Antibody Fv variants against a Bradyrhizobium nuclear transport factor 2 family protein

The target is a nuclear transport factor 2 family protein from Bradyrhizobium: MSSFDAMAAALDWLDAYRASDLSIDDLYTVDAQILCGCGGEKAMSGSLKRKSYWRARFIDKPAGDLIDLADCGGEIVAVTYRTPQDVVQATLSFDADSGLISLHRCGPL

The starting Fv, with each chain numbered sequentially: VH: QVQLVQSGAEVKKPGASVKVSCKAFGYILDPLAMHWVRQAPGQGLEWVGWIYMSSGTTNYAQKFQGRVTMTRDTSISTAYMELSRLRSDDTAVYYCARYRYGTSGAGIWGQGTMVTVSS VL: DIQMTQSPSSVSASVGDRVTIACRASESIHIVLNWYQQRPGKAPQLLIYAASRLLSGVPSRFSGSGSGTDFTLTINSLQPEDFATYYCQQSYSQRRTFGGGTKLEIK

Modelled complex:
Amino acid sequence: MSSFDAMAAALDWLDAYRASDLSIDDLYTVDAQILCGCGGEKAMSGSLKRKSYWRARFIDKPAGDLIDLADCGGEIVAVTYRTPQDVVQATLSFDADSGLISLHRCGPL
Amino acid sequence: QVQLVQSGAEVKKPGASVKVSCKAFGYILDPLAMHWVRQAPGQGLEWVGWIYMSSGTTNYAQKFQGRVTMTRDTSISTAYMELSRLRSDDTAVYYCARYRYGTSGAGIWGQGTMVTVSS
Amino acid sequence: DIQMTQSPSSVSASVGDRVTIACRASESIHIVLNWYQQRPGKAPQLLIYAASRLLSGVPSRFSGSGSGTDFTLTINSLQPEDFATYYCQQSYSQRRTFGGGTKLEIK
């Protein structure tokens, strides 16, 4: 618990993403959602839907260099990183008890 | 508690290969990489590479490209590092280390494996 | 690969002293820097992650600071158990690198 840091956990998340490792889903709580979509919100809840998201994401937008890492308070971290097409941001909300991601928001705020 | 136990010391001649094993005991949160780090006698730490246990994906330090191969056997929770075309300056203690989630750093280390390369 | 340069390479100090160790990256690594302590004959141990955050169980006399390219480890009021070698290590790149180490010796 005292060795957990949401900022460092977000970096561990990015490492798994850059490695295209589908076990990245183990960093999410059982009921965690990935929320994505410009102009429309798509929610991927549960391991099956989240893994489908990740399989596509690894192909379409593999992650490159970290651009910025922001502590948003409340165990929320904004990760800005490079993809082949653009610079994107993910906002990760961590469950304080488990240290796992309970909400992952991507796209424009 | 997670514990990493490595294979025993090796003595090799130049030109040979060595394969070091690292067995994990206890619960390990994937997806965190297993890292390999070496230390020549009286010298500093040198990162060799990492492997993800689940996918087998690897990344190696530029210095070791073409000479190092990292593999794993998930059924026995064991990672391996093989270094080929050994030279005397490969003499070192080789450590496996696992990152601890939420620290972005290697919080769990094996005991080290001494590899001696001499004529 | 990102080069990590530590200074000084060795320091002689007495129990109770304050010691500062520097680490410089050849390019920006944001805050993605770790500090390790290695006592003679032992495997390294992680002390500090994310430049400034202490691992659980690490005494508060240890502190880290910095971002970008310049980082420091400070040990206030040295204790006998602190005489060891200290390494910085960047995890910003997939290809990690260590600094050359700083040996802290008793005066």

All structures and binding effects described here are predicted by computation rather than measured at the bench.

The first design makes the substitution light Y92I in CDR-L3. The tyrosine lies against target L66 and hydrogen bonds to its backbone, while its own backbone bonds to target R18. Predicted affinity decreases, and the starting Fv remains the parent. Isoleucine preserves the R18 bond and the packing but has no hydroxyl to offer the L66 backbone, which probably accounts for the loss.

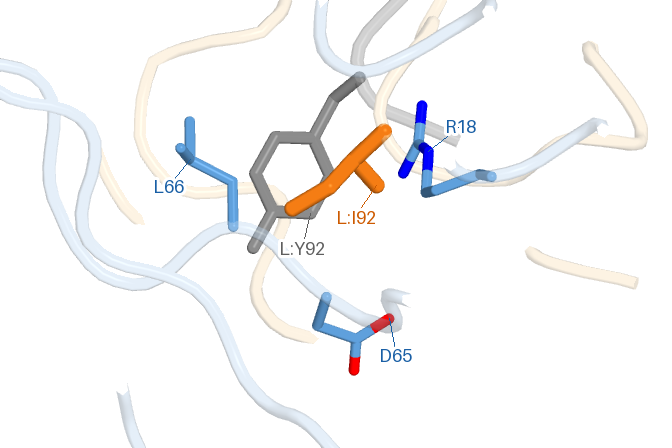
Light Y92I, with the old side chain in gray, the new one in orange, and target R18, D65 and L66 in blue. Only one of the repeated predictions is pictured each time, with dashes for its possible hydrogen bonds; the text counts only contacts that most of the models share.

Heavy S54G removes a CDR-H2 side chain that hydrogen bonds to target D21 and S23. The design is predicted to bind far worse than the parent, and it cannot be placed reliably on the target. The missing hydroxyl may be responsible, although glycine could also loosen the loop that presents the neighboring heavy Y52 and S55.

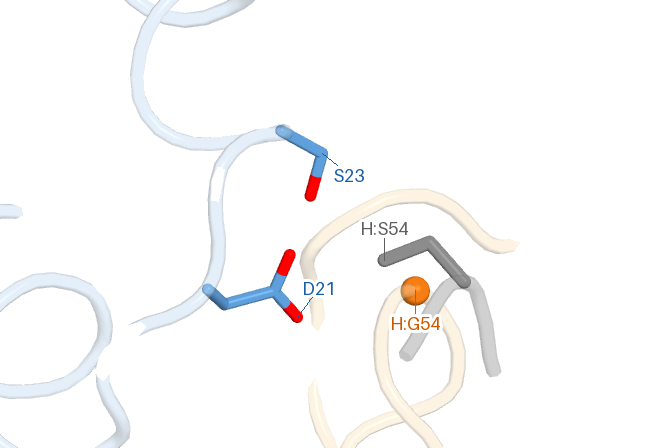
Heavy S54G laid onto the parent's pose, beside target D21 and S23.

Light R53H changes a CDR-L2 arginine that rests against target D5 and forms a salt bridge with it. This substitution is expected to hurt. Histidine, shorter and mostly uncharged, makes no lasting contact with the target, so the lost charge pair is the likely cause. Elsewhere, heavy S104 leaves target L11, and light Y92 loses its bond to the target L66 backbone.

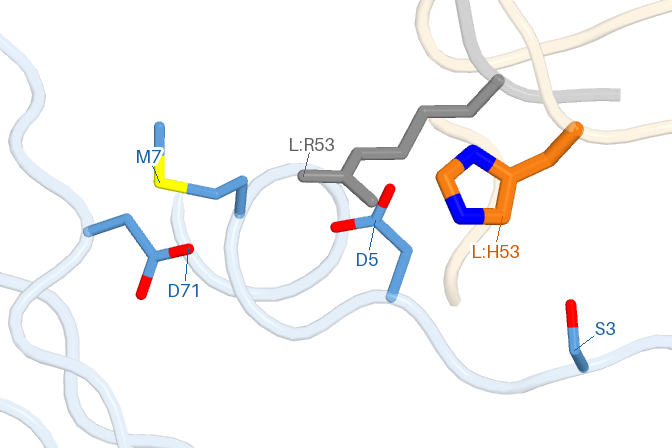
Light R53H with target S3, D5, M7 and D71.

In CDR-H1, heavy P31L replaces a proline seated against the helical target residues S23 and L27. Predicted binding is greatly reduced, and the modelled complex is too uncertain to assign new contacts. Proline is compact and restricts its own backbone, so leucine may be both too large for the site and less able to hold the loop in shape.

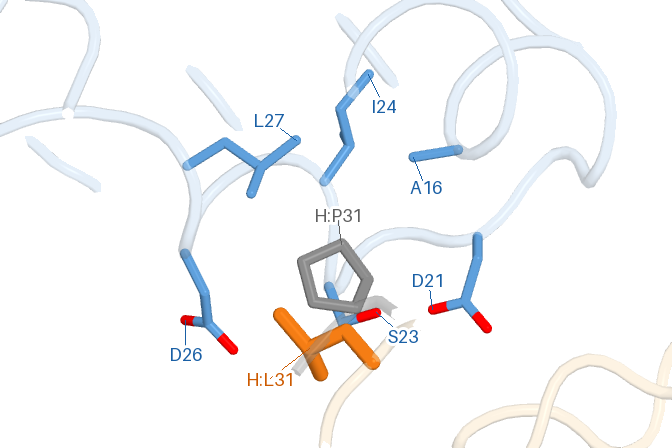
Heavy P31L among target S23, I24, D26 and L27.

Light Y49H alters a framework tyrosine whose ring lies across target D5 and A8. It underperforms the parent in silico by a wide margin, with no dependable binding arrangement. The smaller, more polar histidine ring plausibly covers this patch less well, a reminder that framework residues can be part of the binding surface.

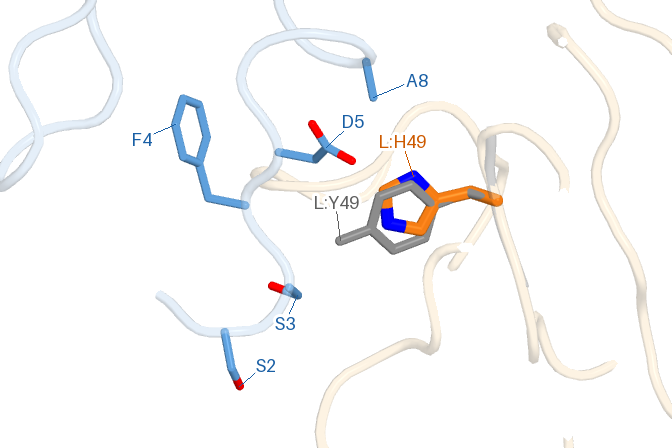
Light Y49H superimposed on the parent's pose, near target F4, D5 and A8.

Heavy P31M puts a flexible, unbranched side chain in place of the proline that touches target S23 and L27. Predicted affinity decreases sharply, and the Fv's position is again uncertain. Methionine adapts to tight spaces more readily than leucine, so their shared result suggests that hydrophobicity cannot stand in for the proline ring.

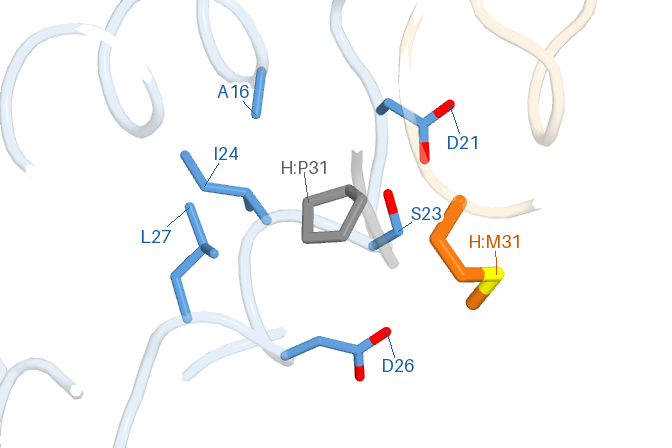
Heavy P31M with target S23, I24, D26 and L27.

Heavy D30L + T57N, still built on the starting Fv, changes CDR-H1 and CDR-H2 together. Heavy D30 only grazes target S23, and heavy T57 hardly reaches target A19. Predicted binding is improved, and this design becomes the parent. The leucine settles against target D26 and L27, while the asparagine hydrogen bonds to the backbone of target A19 and S20. Nearby, heavy S55 gains packing against target D21, and heavy S54 gives up its bond to target S23. Either the added packing or the new hydrogen bonding could explain the gain, and this design alone cannot separate the two substitutions.

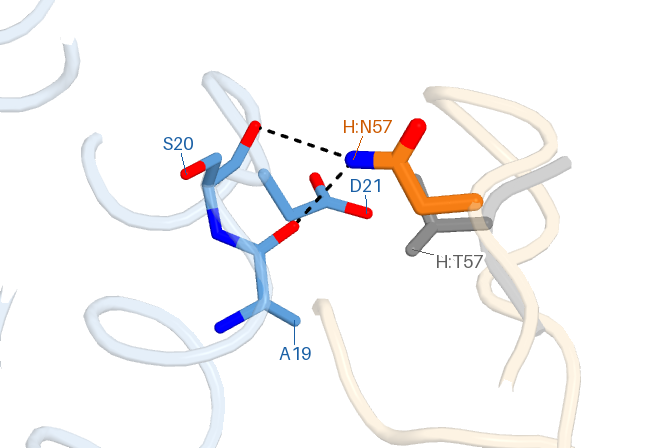
Heavy T57N beside target A19, S20 and D21.

Heavy N57I exchanges the amide that bonds to the backbone of target A19 and S20 for a branched hydrocarbon. The design is predicted to bind much worse than its parent. Isoleucine only brushes those residues, and the Fv shifts on the target. This stretch of target backbone appears to need a hydrogen-bonding partner, which a nonpolar group of similar size cannot supply.

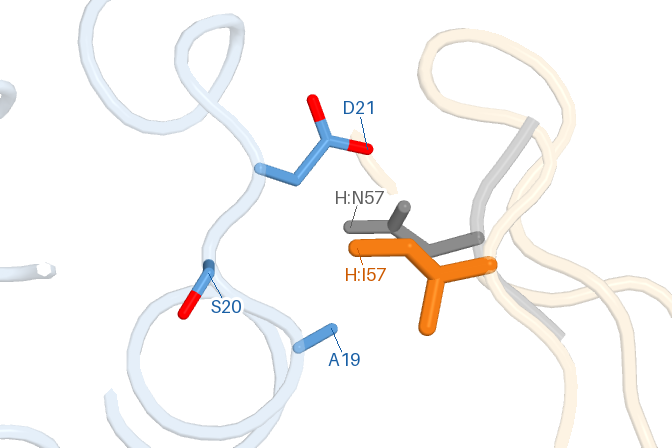
Heavy N57I beside target A19, S20 and D21.

Light Q94F acts on a CDR-L3 glutamine that, in the parent, lies along target R18 and hydrogen bonds to its backbone. A large decrease in predicted affinity follows, and no trustworthy pose emerges. Phenylalanine cannot make that bond, and its rigid ring may not fit where the slender glutamine does.

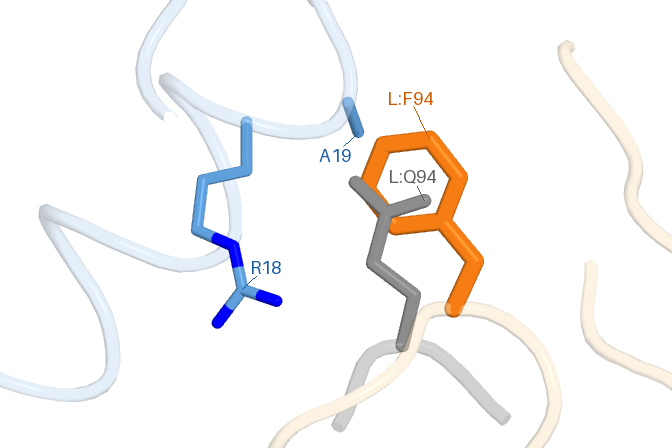
Light Q94F next to target R18 and A19.

Heavy P31Y brings an aromatic ring to the CDR-H1 proline site, which in the current parent contacts target S23, I24, D26 and L27. The substitution is expected to hurt badly, and it leaves the binding geometry unresolved. Leucine, methionine and tyrosine are all larger than proline and all release its backbone constraint, so crowding and loop flexibility both remain plausible explanations.

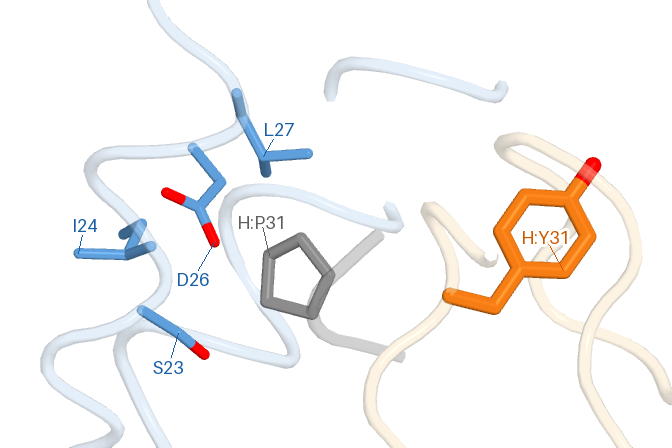
Heavy P31Y laid onto the parent's pose, with target S23, I24, D26 and L27.

Heavy Y101F removes only the hydroxyl from a CDR-H3 tyrosine. That residue nestles among target F4, A9, D12, L27 and G99 and hydrogen bonds to the G99 backbone. Predicted binding is severely reduced, and the complex can no longer be modelled with confidence. Because the ring is retained, the result points to the hydroxyl, which probably anchors the side chain through its bond to G99.

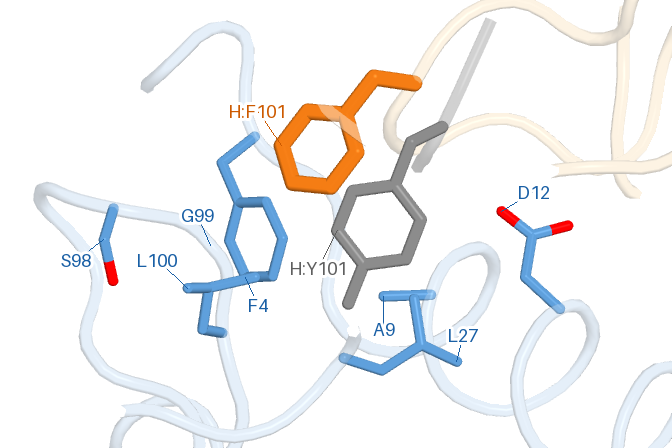
Heavy Y101F surrounded by target F4, A9, D12, L27 and G99.

Heavy L30D restores the original aspartate in place of the leucine lying against target D26 and L27. Predicted affinity increases, and this design takes over as the parent. The contacts do not explain why, since the packing disappears and the aspartate sits near the like charge of target D26. The design does, however, differ from the starting Fv only by heavy T57N, which identifies the asparagine as the helpful half of the earlier pair.

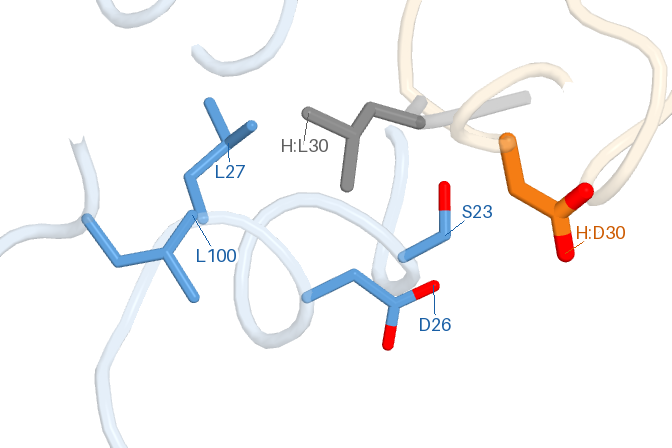
Heavy L30D near target S23, D26, L27 and L100.

Heavy S104H enlarges a CDR-H3 serine that touches target L11 and bonds through its backbone to target D12. It outperforms the parent in silico and is carried forward. Histidine keeps the L11 contact, extends to target D15 and hydrogen bonds to D12 with its side chain. The ring probably suits this helix face because it covers more surface while offering a donor to an acidic neighbor.

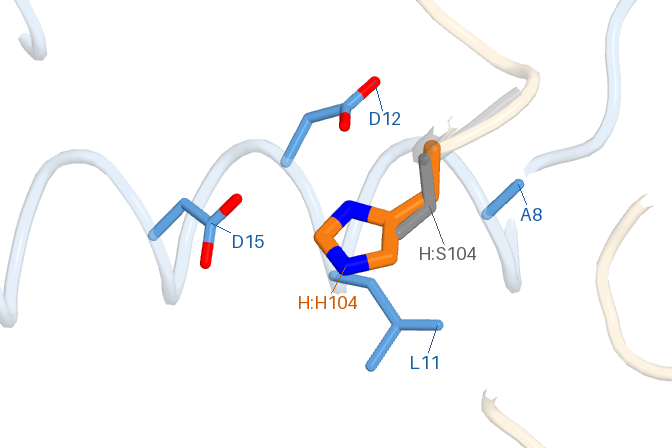
Heavy S104H against target A8, L11, D12 and D15.

Heavy Y52R replaces a CDR-H2 tyrosine that lies over target A16, A19 and D21 and hydrogen bonds to the A16 backbone. The design is predicted to bind far worse than the parent and has no reliable placement. Arginine could in principle pair with D21, but it probably cannot reproduce the ring's fit over the alanines.

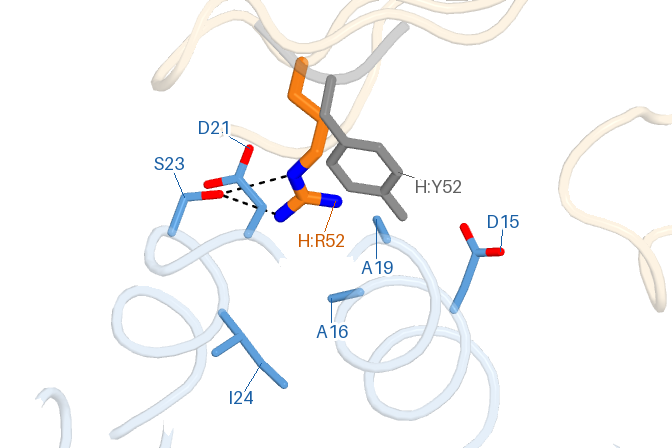
Heavy Y52R with target D15, A16, A19 and D21.

Heavy S55K places a positive charge in CDR-H2, where the serine sits against target D21 and hydrogen bonds to it through side chain and backbone. Predicted binding is reduced, so the parent stands. Lysine makes only glancing contact with target S20 and D21. Heavy S54 picks up a bond to D21, heavy G102 gains a backbone bond with target D5, and heavy H104 trades target D15 for A8. These adjustments apparently do not make up for losing a short hydroxyl placed directly at the aspartate.

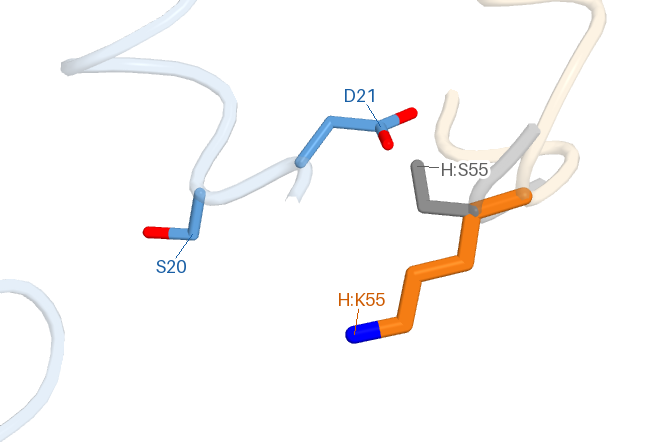
Heavy S55K beside target S20 and D21.

The best design overall is heavy T57N + S104H, which has a confidently modelled interface and is predicted to bind far better than the starting Fv: VH: QVQLVQSGAEVKKPGASVKVSCKAFGYILDPLAMHWVRQAPGQGLEWVGWIYMSSGNTNYAQKFQGRVTMTRDTSISTAYMELSRLRSDDTAVYYCARYRYGTHGAGIWGQGTMVTVSS VL: DIQMTQSPSSVSASVGDRVTIACRASESIHIVLNWYQQRPGKAPQLLIYAASRLLSGVPSRFSGSGSGTDFTLTINSLQPEDFATYYCQQSYSQRRTFGGGTKLEIK

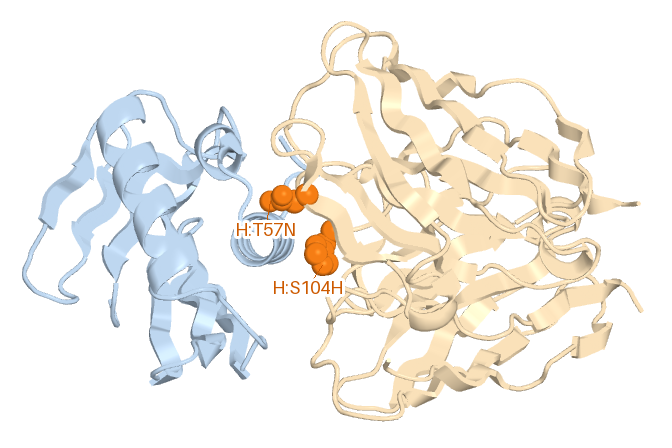
The whole final complex, with the target in pale blue, the Fv in pale orange, and heavy N57 and H104 as orange spheres.

Against this target, the predictions favor side chains that hydrogen bond to the target's backbone: tyrosine at heavy 101 for G99, at heavy 52 for A16 and at light 92 for L66, asparagine at heavy 57 for A19 and S20, and glutamine at light 94 for R18. They also favor a well-fitted partner for the target's aspartates, with light R53 at D5, heavy H104 at D12 and heavy S55 at D21. Proline is preferred at heavy 31 and tyrosine at light 49. Serine is preferred to glycine at heavy 54, although its contacts vary between designs.

The predictions argue against larger residues at heavy 31, nonpolar replacements for the backbone-binding side chains, and long basic residues at heavy 52 or 55 merely because target D21 is close. Extra hydrophobic contact is not a dependable guide either, since at heavy 30 they favor aspartate over leucine.